Designing a nanobody against a DksA C4-type domain protein

The target is a DksA C4-type domain-containing protein from an unclassified Thalassotalea, and the sequence used may represent just one of its domains.

Target sequence: MIDNKDLLEQFRRFIWQNKTANAIELSIETVDWNGSEPRLKYQVVKILPHDANEQQVEAAMQDLCANSNYFATCALCKKPELAGKMYDEYLCQRCAKSQ

The site spans strands and helices, with a mix of aromatic and charged side chains. The binder is a nanobody, with residues numbered sequentially along the chain, not by an antibody scheme.

Starting nanobody: QVQLVESGGGSVQPGESLRLSCQASGRSISTYIMAWYRQAPGKQRELVARIAPNGLISYGDSAWGRFTISRDNTRNTVYLQMTSLNVEDTAVYYCNGDLRSASPFEEDEEYWGRGTQVTVSS

Co-folded model of the target and the binder:
Amino acid sequence: MIDNKDLLEQFRRFIWQNKTANAIELSIETVDWNGSEPRLKYQVVKILPHDANEQQVEAAMQDLCANSNYFATCALCKKPELAGKMYDEYLCQRCAKSQ
Amino acid sequence: QVQLVESGGGSVQPGESLRLSCQASGRSISTYIMAWYRQAPGKQRELVARIAPNGLISYGDSAWGRFTISRDNTRNTVYLQMTSLNVEDTAVYYCNGDLRSASPFEEDEEYWGRGTQVTVSS
Repeated sequence: MIDNKDLLEQFRRFIWQNKTANAIELSIETVDWNGSEPRLKYQVVKILPHDANEQQVEAAMQDLCANSNYFATCALCKKPELAGKMYDEYLCQRCAKSQ
Repeated sequence: QVQLVESGGGSVQPGESLRLSCQASGRSISTYIMAWYRQAPGKQRELVARIAPNGLISYGDSAWGRFTISRDNTRNTVYLQMTSLNVEDTAVYYCNGDLRSASPFEEDEEYWGRGTQVTVSS
């Protein structure tokens, strides 16, 4: 089992931190399948106080990385993926197609 | 293929400002996540700032409040405006472009520039 710190290493590239005067917003990349082609979107999923420290921000990011509604790892190719790119809960679309 | 060339580096005194530019060629950067990273001697490379195609921006801790990333898609250029520079900002600054595909059947594409030196000293 991978701990949440190791998950953050895999998924950090998909998580955006936007600090404003009022808040720290954590956003994730998501795939929108509305229409004929998939599109990348950015969705705010957590709001922290503007004075949250680094440990508080990191813990929030680790919690996001553990959420299988947002992120997954393909069981076959082992690549970290956005949940929206998965074929099912175990395989990414590319690996599922090659089965 | 994308080539990235940084410019605007140099030597300045503490408290001064610099504006870095990253000129892209080969493809439009309008769909790329563009970023600035830096690496000081003996340290790991760290994110300074990144900007998504939709304008979402994320700053590294060292840059927040002092640096501003922006992009000009018509000039195919990304900028890093640096203010209130201090000696800890001395590093090689690298431009990065990352094409994130929404398609699950395509791989992401990542490109790096050669870097530009910024030196802050009295």

At the outset, CDR1 and CDR2 gather around target Trp16, with CDR2 also meeting Tyr42, while CDR3 stretches from target Arg13 to Arg94 and Lys97. All structures and binding effects here are computed estimates that experiments would have to confirm. Each mutant is built on the baseline, the best design so far, and replaces it only if predicted to be better.

1. Q: Could R50W with Y59N weaken the interaction with the target? A: Yes, it likely weakens it. In the baseline, CDR2's Arg50 hydrogen-bonds to the target backbone at Arg13 and Ile15 and lies against Trp16, while Tyr59 only grazes target Gln17. The mutant has no reliable modelled placement. Tryptophan probably cannot reproduce arginine's backbone bonds, though the two substitutions are not separated.

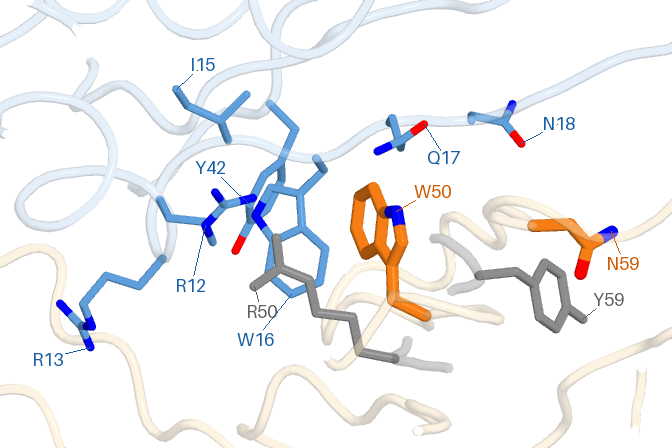
R50W and Y59N near target Arg13, Ile15, Trp16 and Gln17, with old side chains gray, new ones orange and target residues blue. The close-ups each come from a single predicted structure, whose polar contacts are dashed; the description keeps to bonds found in a majority of the models.

2. Q: Is L56Y predicted to be a help, a hindrance, or neither? A: A hindrance. Leu56 in CDR2 rests against target Trp16 and Tyr42. Tyrosine keeps both and also reaches target Ser27, so the contacts alone do not explain the decline. A branched aliphatic side chain may simply fit between these rings better.

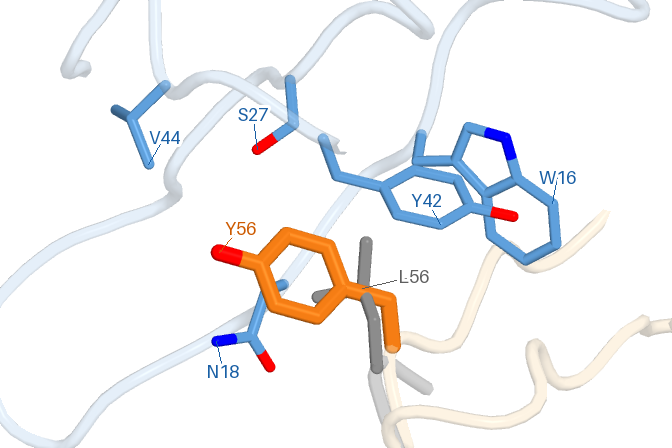
L56Y beside target Trp16, Ser27 and Tyr42.

3. Q: Is the I33L and D98Y mutant predicted to improve on the baseline? A: No, it is a large step backward. Ile33 in CDR1 normally leans on target Trp16, and Asp98 in CDR3 forms a salt bridge with target Arg13. The mutant cannot be placed with confidence. Tyrosine removes the negative charge and leucine moves the branch point beside the tryptophan; either could be responsible.

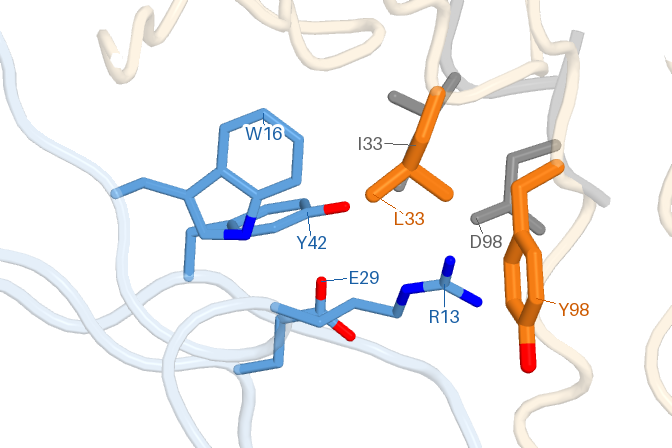
I33L and D98Y near target Arg13 and Trp16.

4. Q: What is the predicted binding outcome of I33K with A52I? A: A large reduction. Binder Ile33 contacts target Trp16, and CDR2's Ala52 tucks against both Trp16 and Tyr42. No dependable complex emerges for the mutant. Plausibly, lysine brings charge into a nonpolar patch, or isoleucine crowds a space suited to a methyl group.

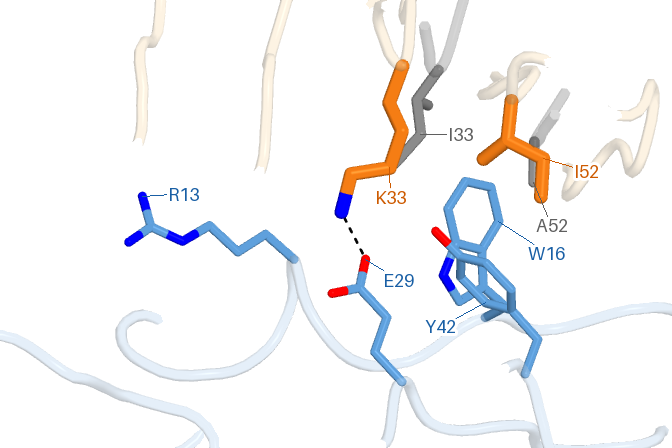
I33K and A52I near target Trp16 and Tyr42.

5. Q: True or false: the N54Y and S58V mutant is predicted to bind less tightly than the baseline. A: True, by a wide margin. In CDR2, Asn54 touches target Tyr42, while Ser58 meets target Trp16 and hydrogen-bonds to the Gln17 backbone. Valine has no polar group to offer and tyrosine adds considerable bulk, but the mutant's position is too uncertain to show which matters.

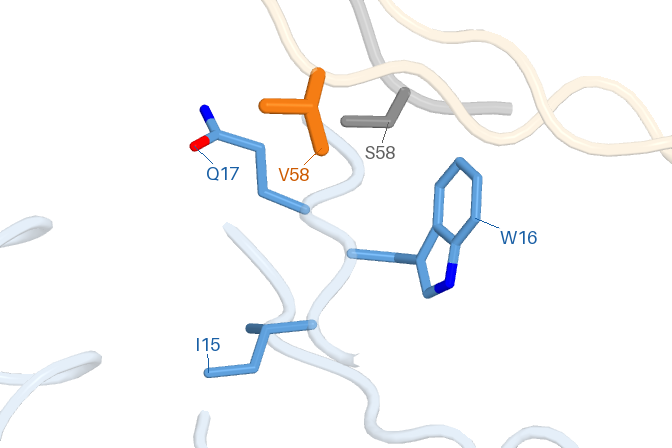
S58V beside target Ile15, Trp16 and Gln17.

6. Q: Could R100Y with S103H weaken the interaction? A: Unlikely; it should strengthen it. CDR3's Arg100 forms a salt bridge with target Glu29 and bonds to the Arg13 backbone, but sits close to that arginine's positive charge. Tyr100 removes the repulsion, nestles among target Arg13, Phe14, Leu40, Leu82 and Lys85, and hydrogen-bonds to Glu81 and the Leu82 backbone. His103 rests on target Pro38, which serine only brushed, and binder Asp108 switches from target Arg13 to Lys79. Tyrosine's contacts suggest it contributes most, although it is not tested alone. Both substitutions enter the baseline.

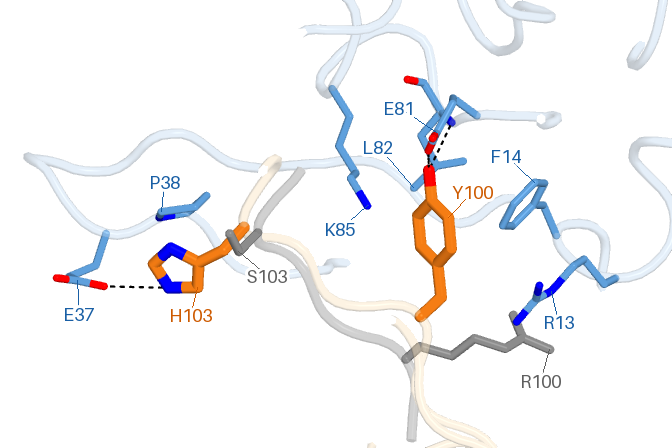
R100Y and S103H among target Arg13, Phe14, Pro38, Glu81, Leu82 and Lys85.

7. Q: What is the computed verdict on I57T with H103Y: help, hindrance, or neither? A: A help. Tyr103 keeps histidine's contact with target Pro38 and adds a hydrogen bond to Glu37. In CDR2, Thr57 skims target Trp16, Gln17 and Asn18 just as isoleucine does. The new bond is the visible difference, but is not established as the cause. Both substitutions carry forward.

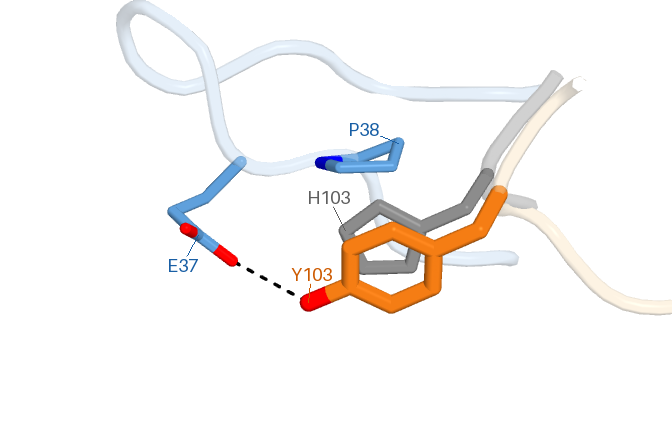
H103Y beside target Glu37 and Pro38.

8. Q: Is R50M with T57W expected to be an improvement on the baseline? A: No, a step backward. Met50 lies against target Arg12, Arg13 and Trp16 but cannot make Arg50's hydrogen bonds to the backbone of Arg12, Arg13 and Ile15. Trp57 gains a backbone-to-backbone bond with target Gln17, while binder Ser58 trades its bond there for one to Arg12. Both mutants lacking Arg50 fare worse, suggesting that its polar tip matters, though each carries another substitution.

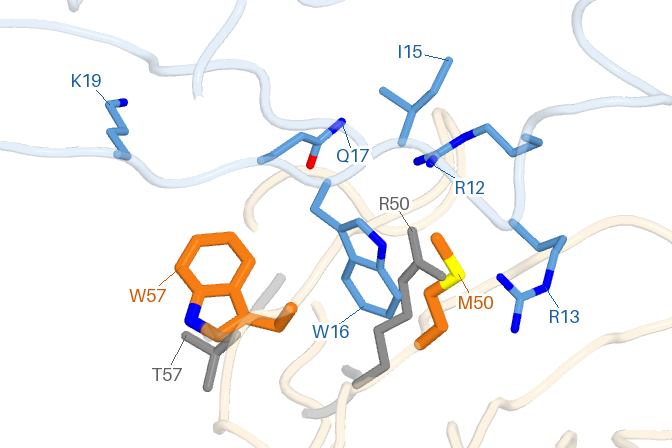
R50M and T57W near target Arg12, Arg13, Ile15, Trp16 and Gln17.

9. Q: What is the modelled binding outcome of Y103D with E107D? A: No meaningful shift. Asp103 still touches target Pro38 but loses the bond to Glu37. Further along CDR3, Asp107 preserves glutamate's salt bridge with target Arg94, and Pro104 regains contact with target Lys85. The Glu37 bond therefore looks dispensable, unless the other changes compensate. The baseline keeps Tyr103 and Glu107.

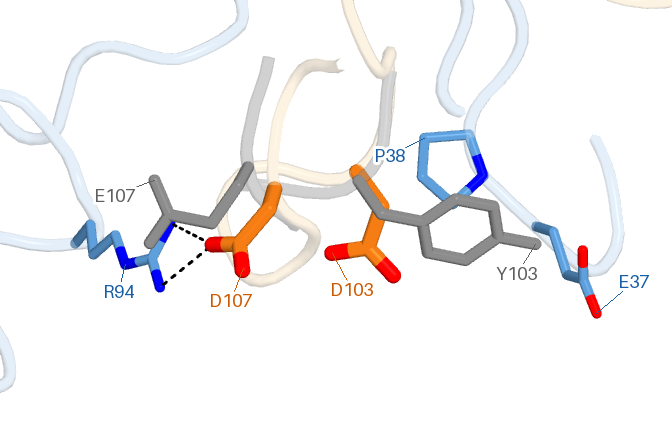
Y103D and E107D near target Glu37, Pro38 and Arg94.

10. Q: True or false: Y100F with E106K is predicted to loosen binding. A: True, and greatly. Phe100 lacks the hydroxyl that presumably secures tyrosine to target Glu81 and Leu82, and it makes no lasting target contact. Lys106 forms a salt bridge with target Glu37, whereas glutamate only brushed Arg94. The nanobody shifts, pulling its Ile33 off target Trp16 and its Asn54 off Tyr42. The missing hydroxyl or the charge reversal could drive that movement.

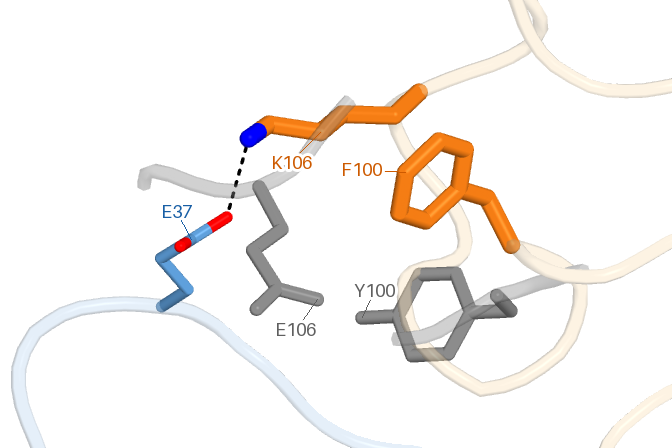
Y100F and E106K with target Glu37, the old binder laid onto the new pose.

11. Q: Could L56G with L99I weaken the interaction? A: Yes, it likely weakens it severely. Glycine removes the side chain that binder Leu56 sets against target Trp16 and Tyr42, while the other substitution reshapes CDR3's Leu99, which hardly reaches target Arg13. No convincing arrangement is found. Lost packing and a floppier CDR2 are reasonable suspects, but L99I cannot be excluded.

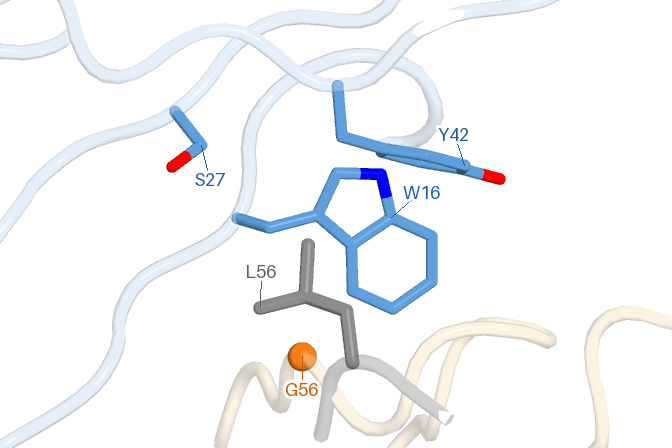
L56G beside target Trp16, Ser27 and Tyr42.

12. Q: Would Y100N be a predicted help, a hindrance, or neither? A: A major hindrance. Asn100 hydrogen-bonds to target Glu29 and touches Leu40, but gives up tyrosine's contacts with Arg13, Phe14, Glu81, Leu82 and Lys85. Elsewhere in CDR3, Phe105 and Glu107 lose their bonds to target Arg94, and Asp108 its bridge to Lys79. This lone substitution suggests that tyrosine, combining a ring with a polar tip, steadies the whole loop.

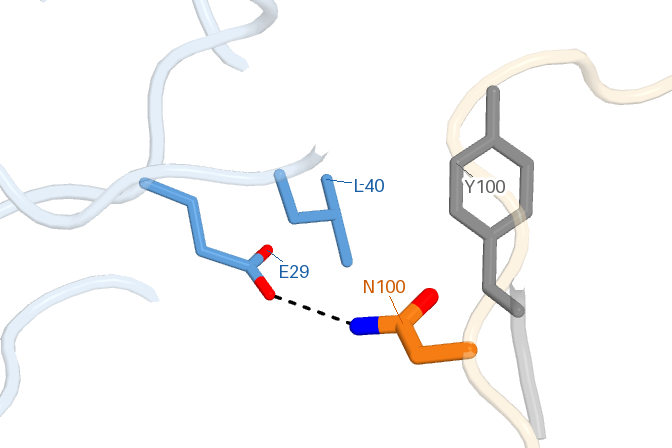
Y100N near target Glu29 and Leu40, the old binder laid onto the new pose.

13. Q: Is the S58D mutant predicted to outperform the baseline? A: Yes, it is an improvement. Binder Asp58 gives up serine's hydrogen bond to the target Gln17 backbone, but contacts Trp16 and Gln17 and forms a salt bridge with Arg12. Binder Leu56 also picks up target Asn18. The new charge pair probably explains the gain, and may offset binder Arg50 now lying near target Arg12. Asp58 joins the baseline.

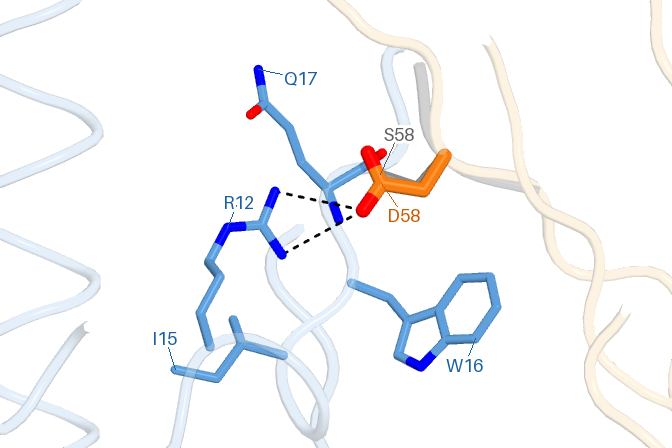
S58D beside target Arg12, Trp16 and Gln17.

14. Q: What binding outcome is expected from P104F with F105D? A: A large reduction. In CDR3, Pro104 sits against target Trp33 and Gln93, and Phe105 lies along Gln93, Arg94 and Lys97, with a backbone bond to Arg94. Phe104 retains only Gln93. Asp105 forms a salt bridge with Lys97, and binder Glu106 takes up a backbone bond to Arg94. These apparently cannot make up for the lost packing or proline's rigidity, though the substitutions' shares are unknown.

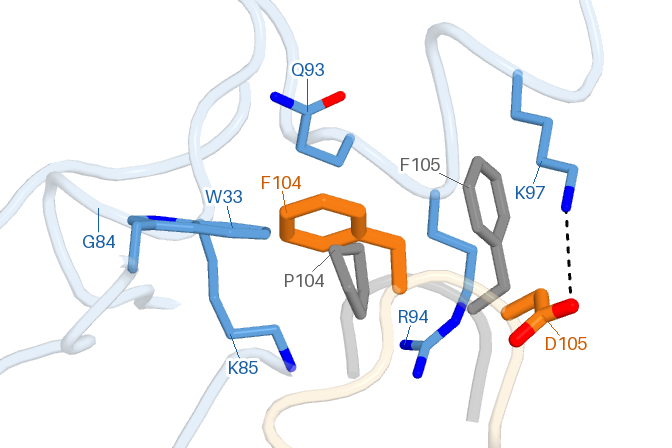
P104F and F105D near target Trp33, Gln93, Arg94 and Lys97.

15. Q: True or false: N54T with D58S is predicted to bind less tightly than the baseline. A: True. Binder Thr54 touches target Tyr42 as asparagine does. Ser58 recovers its bond to the target Gln17 backbone but forfeits the Arg12 salt bridge. This fits the earlier gain from S58D alone, although threonine may also contribute.

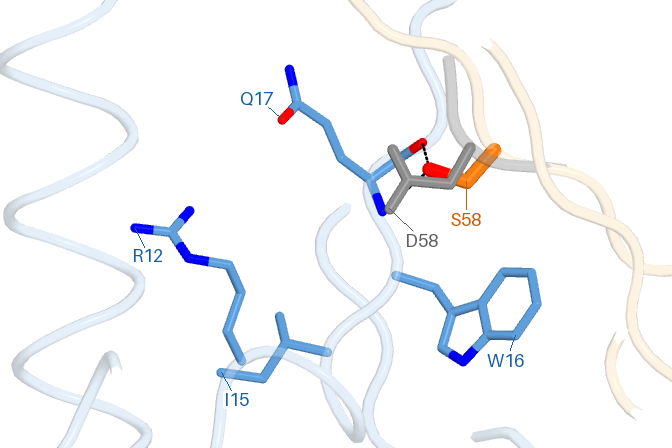
D58S beside target Arg12, Trp16 and Gln17.

16. Q: Could L56H weaken the interaction? A: Yes, it likely does. Binder Leu56 contacts target Trp16, Asn18 and Tyr42, whereas histidine keeps only Trp16. Together with the tyrosine and glycine mutants, this suggests a preference for leucine's shape and nonpolar surface.

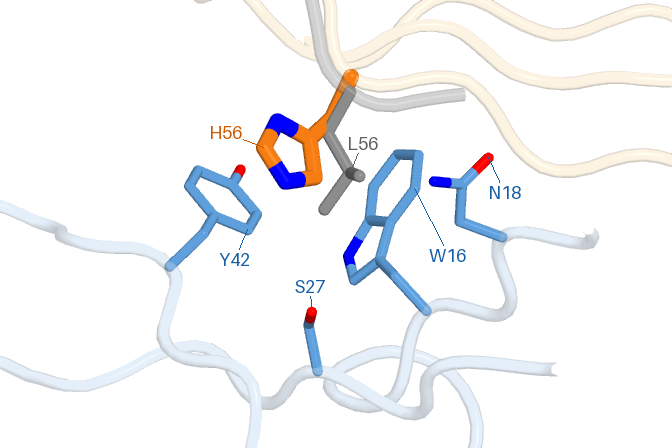
L56H beside target Trp16, Asn18 and Tyr42.

The best design overall is mutant 13, which carries I57T, S58D, R100Y and S103Y. It is predicted to bind far better than the starting nanobody, and its interface is modelled with confidence.

Final nanobody: QVQLVESGGGSVQPGESLRLSCQASGRSISTYIMAWYRQAPGKQRELVARIAPNGLTDYGDSAWGRFTISRDNTRNTVYLQMTSLNVEDTAVYYCNGDLYSAYPFEEDEEYWGRGTQVTVSS

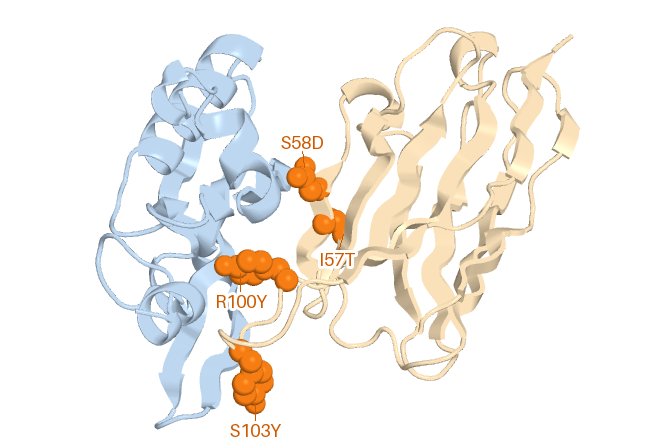
The whole final complex, with the target pale blue, the binder pale orange and side chains that differ from the start as orange spheres.

What does this target want from a binder? Around target Trp16 and Tyr42, the predictions favor a close-fitting set of binder side chains: Ile33, a small Ala52, Asn54 and an aliphatic Leu56. Beside them, they favor Arg50 bonding to the target backbone and an acidic Asp58 facing target Arg12.

In CDR3, they favor Tyr100, whose ring and hydroxyl suit the partly nonpolar, partly polar surface around target Phe14, Glu81 and Leu82. They also favor keeping Pro104 and Phe105 against the Gln93 region, and acids at 98, 107 and 108 opposite target Arg13, Arg94 and Lys79. Position 103 appears more tolerant, as does side-chain length at 107.

The predictions argue against rings at 56, a short polar residue at 100 and, less certainly, added bulk or positive charge beside target Trp16, or trading established packing for a new salt bridge. Support is firmest at binder positions 56, 58 and 100, where single substitutions isolate the effect.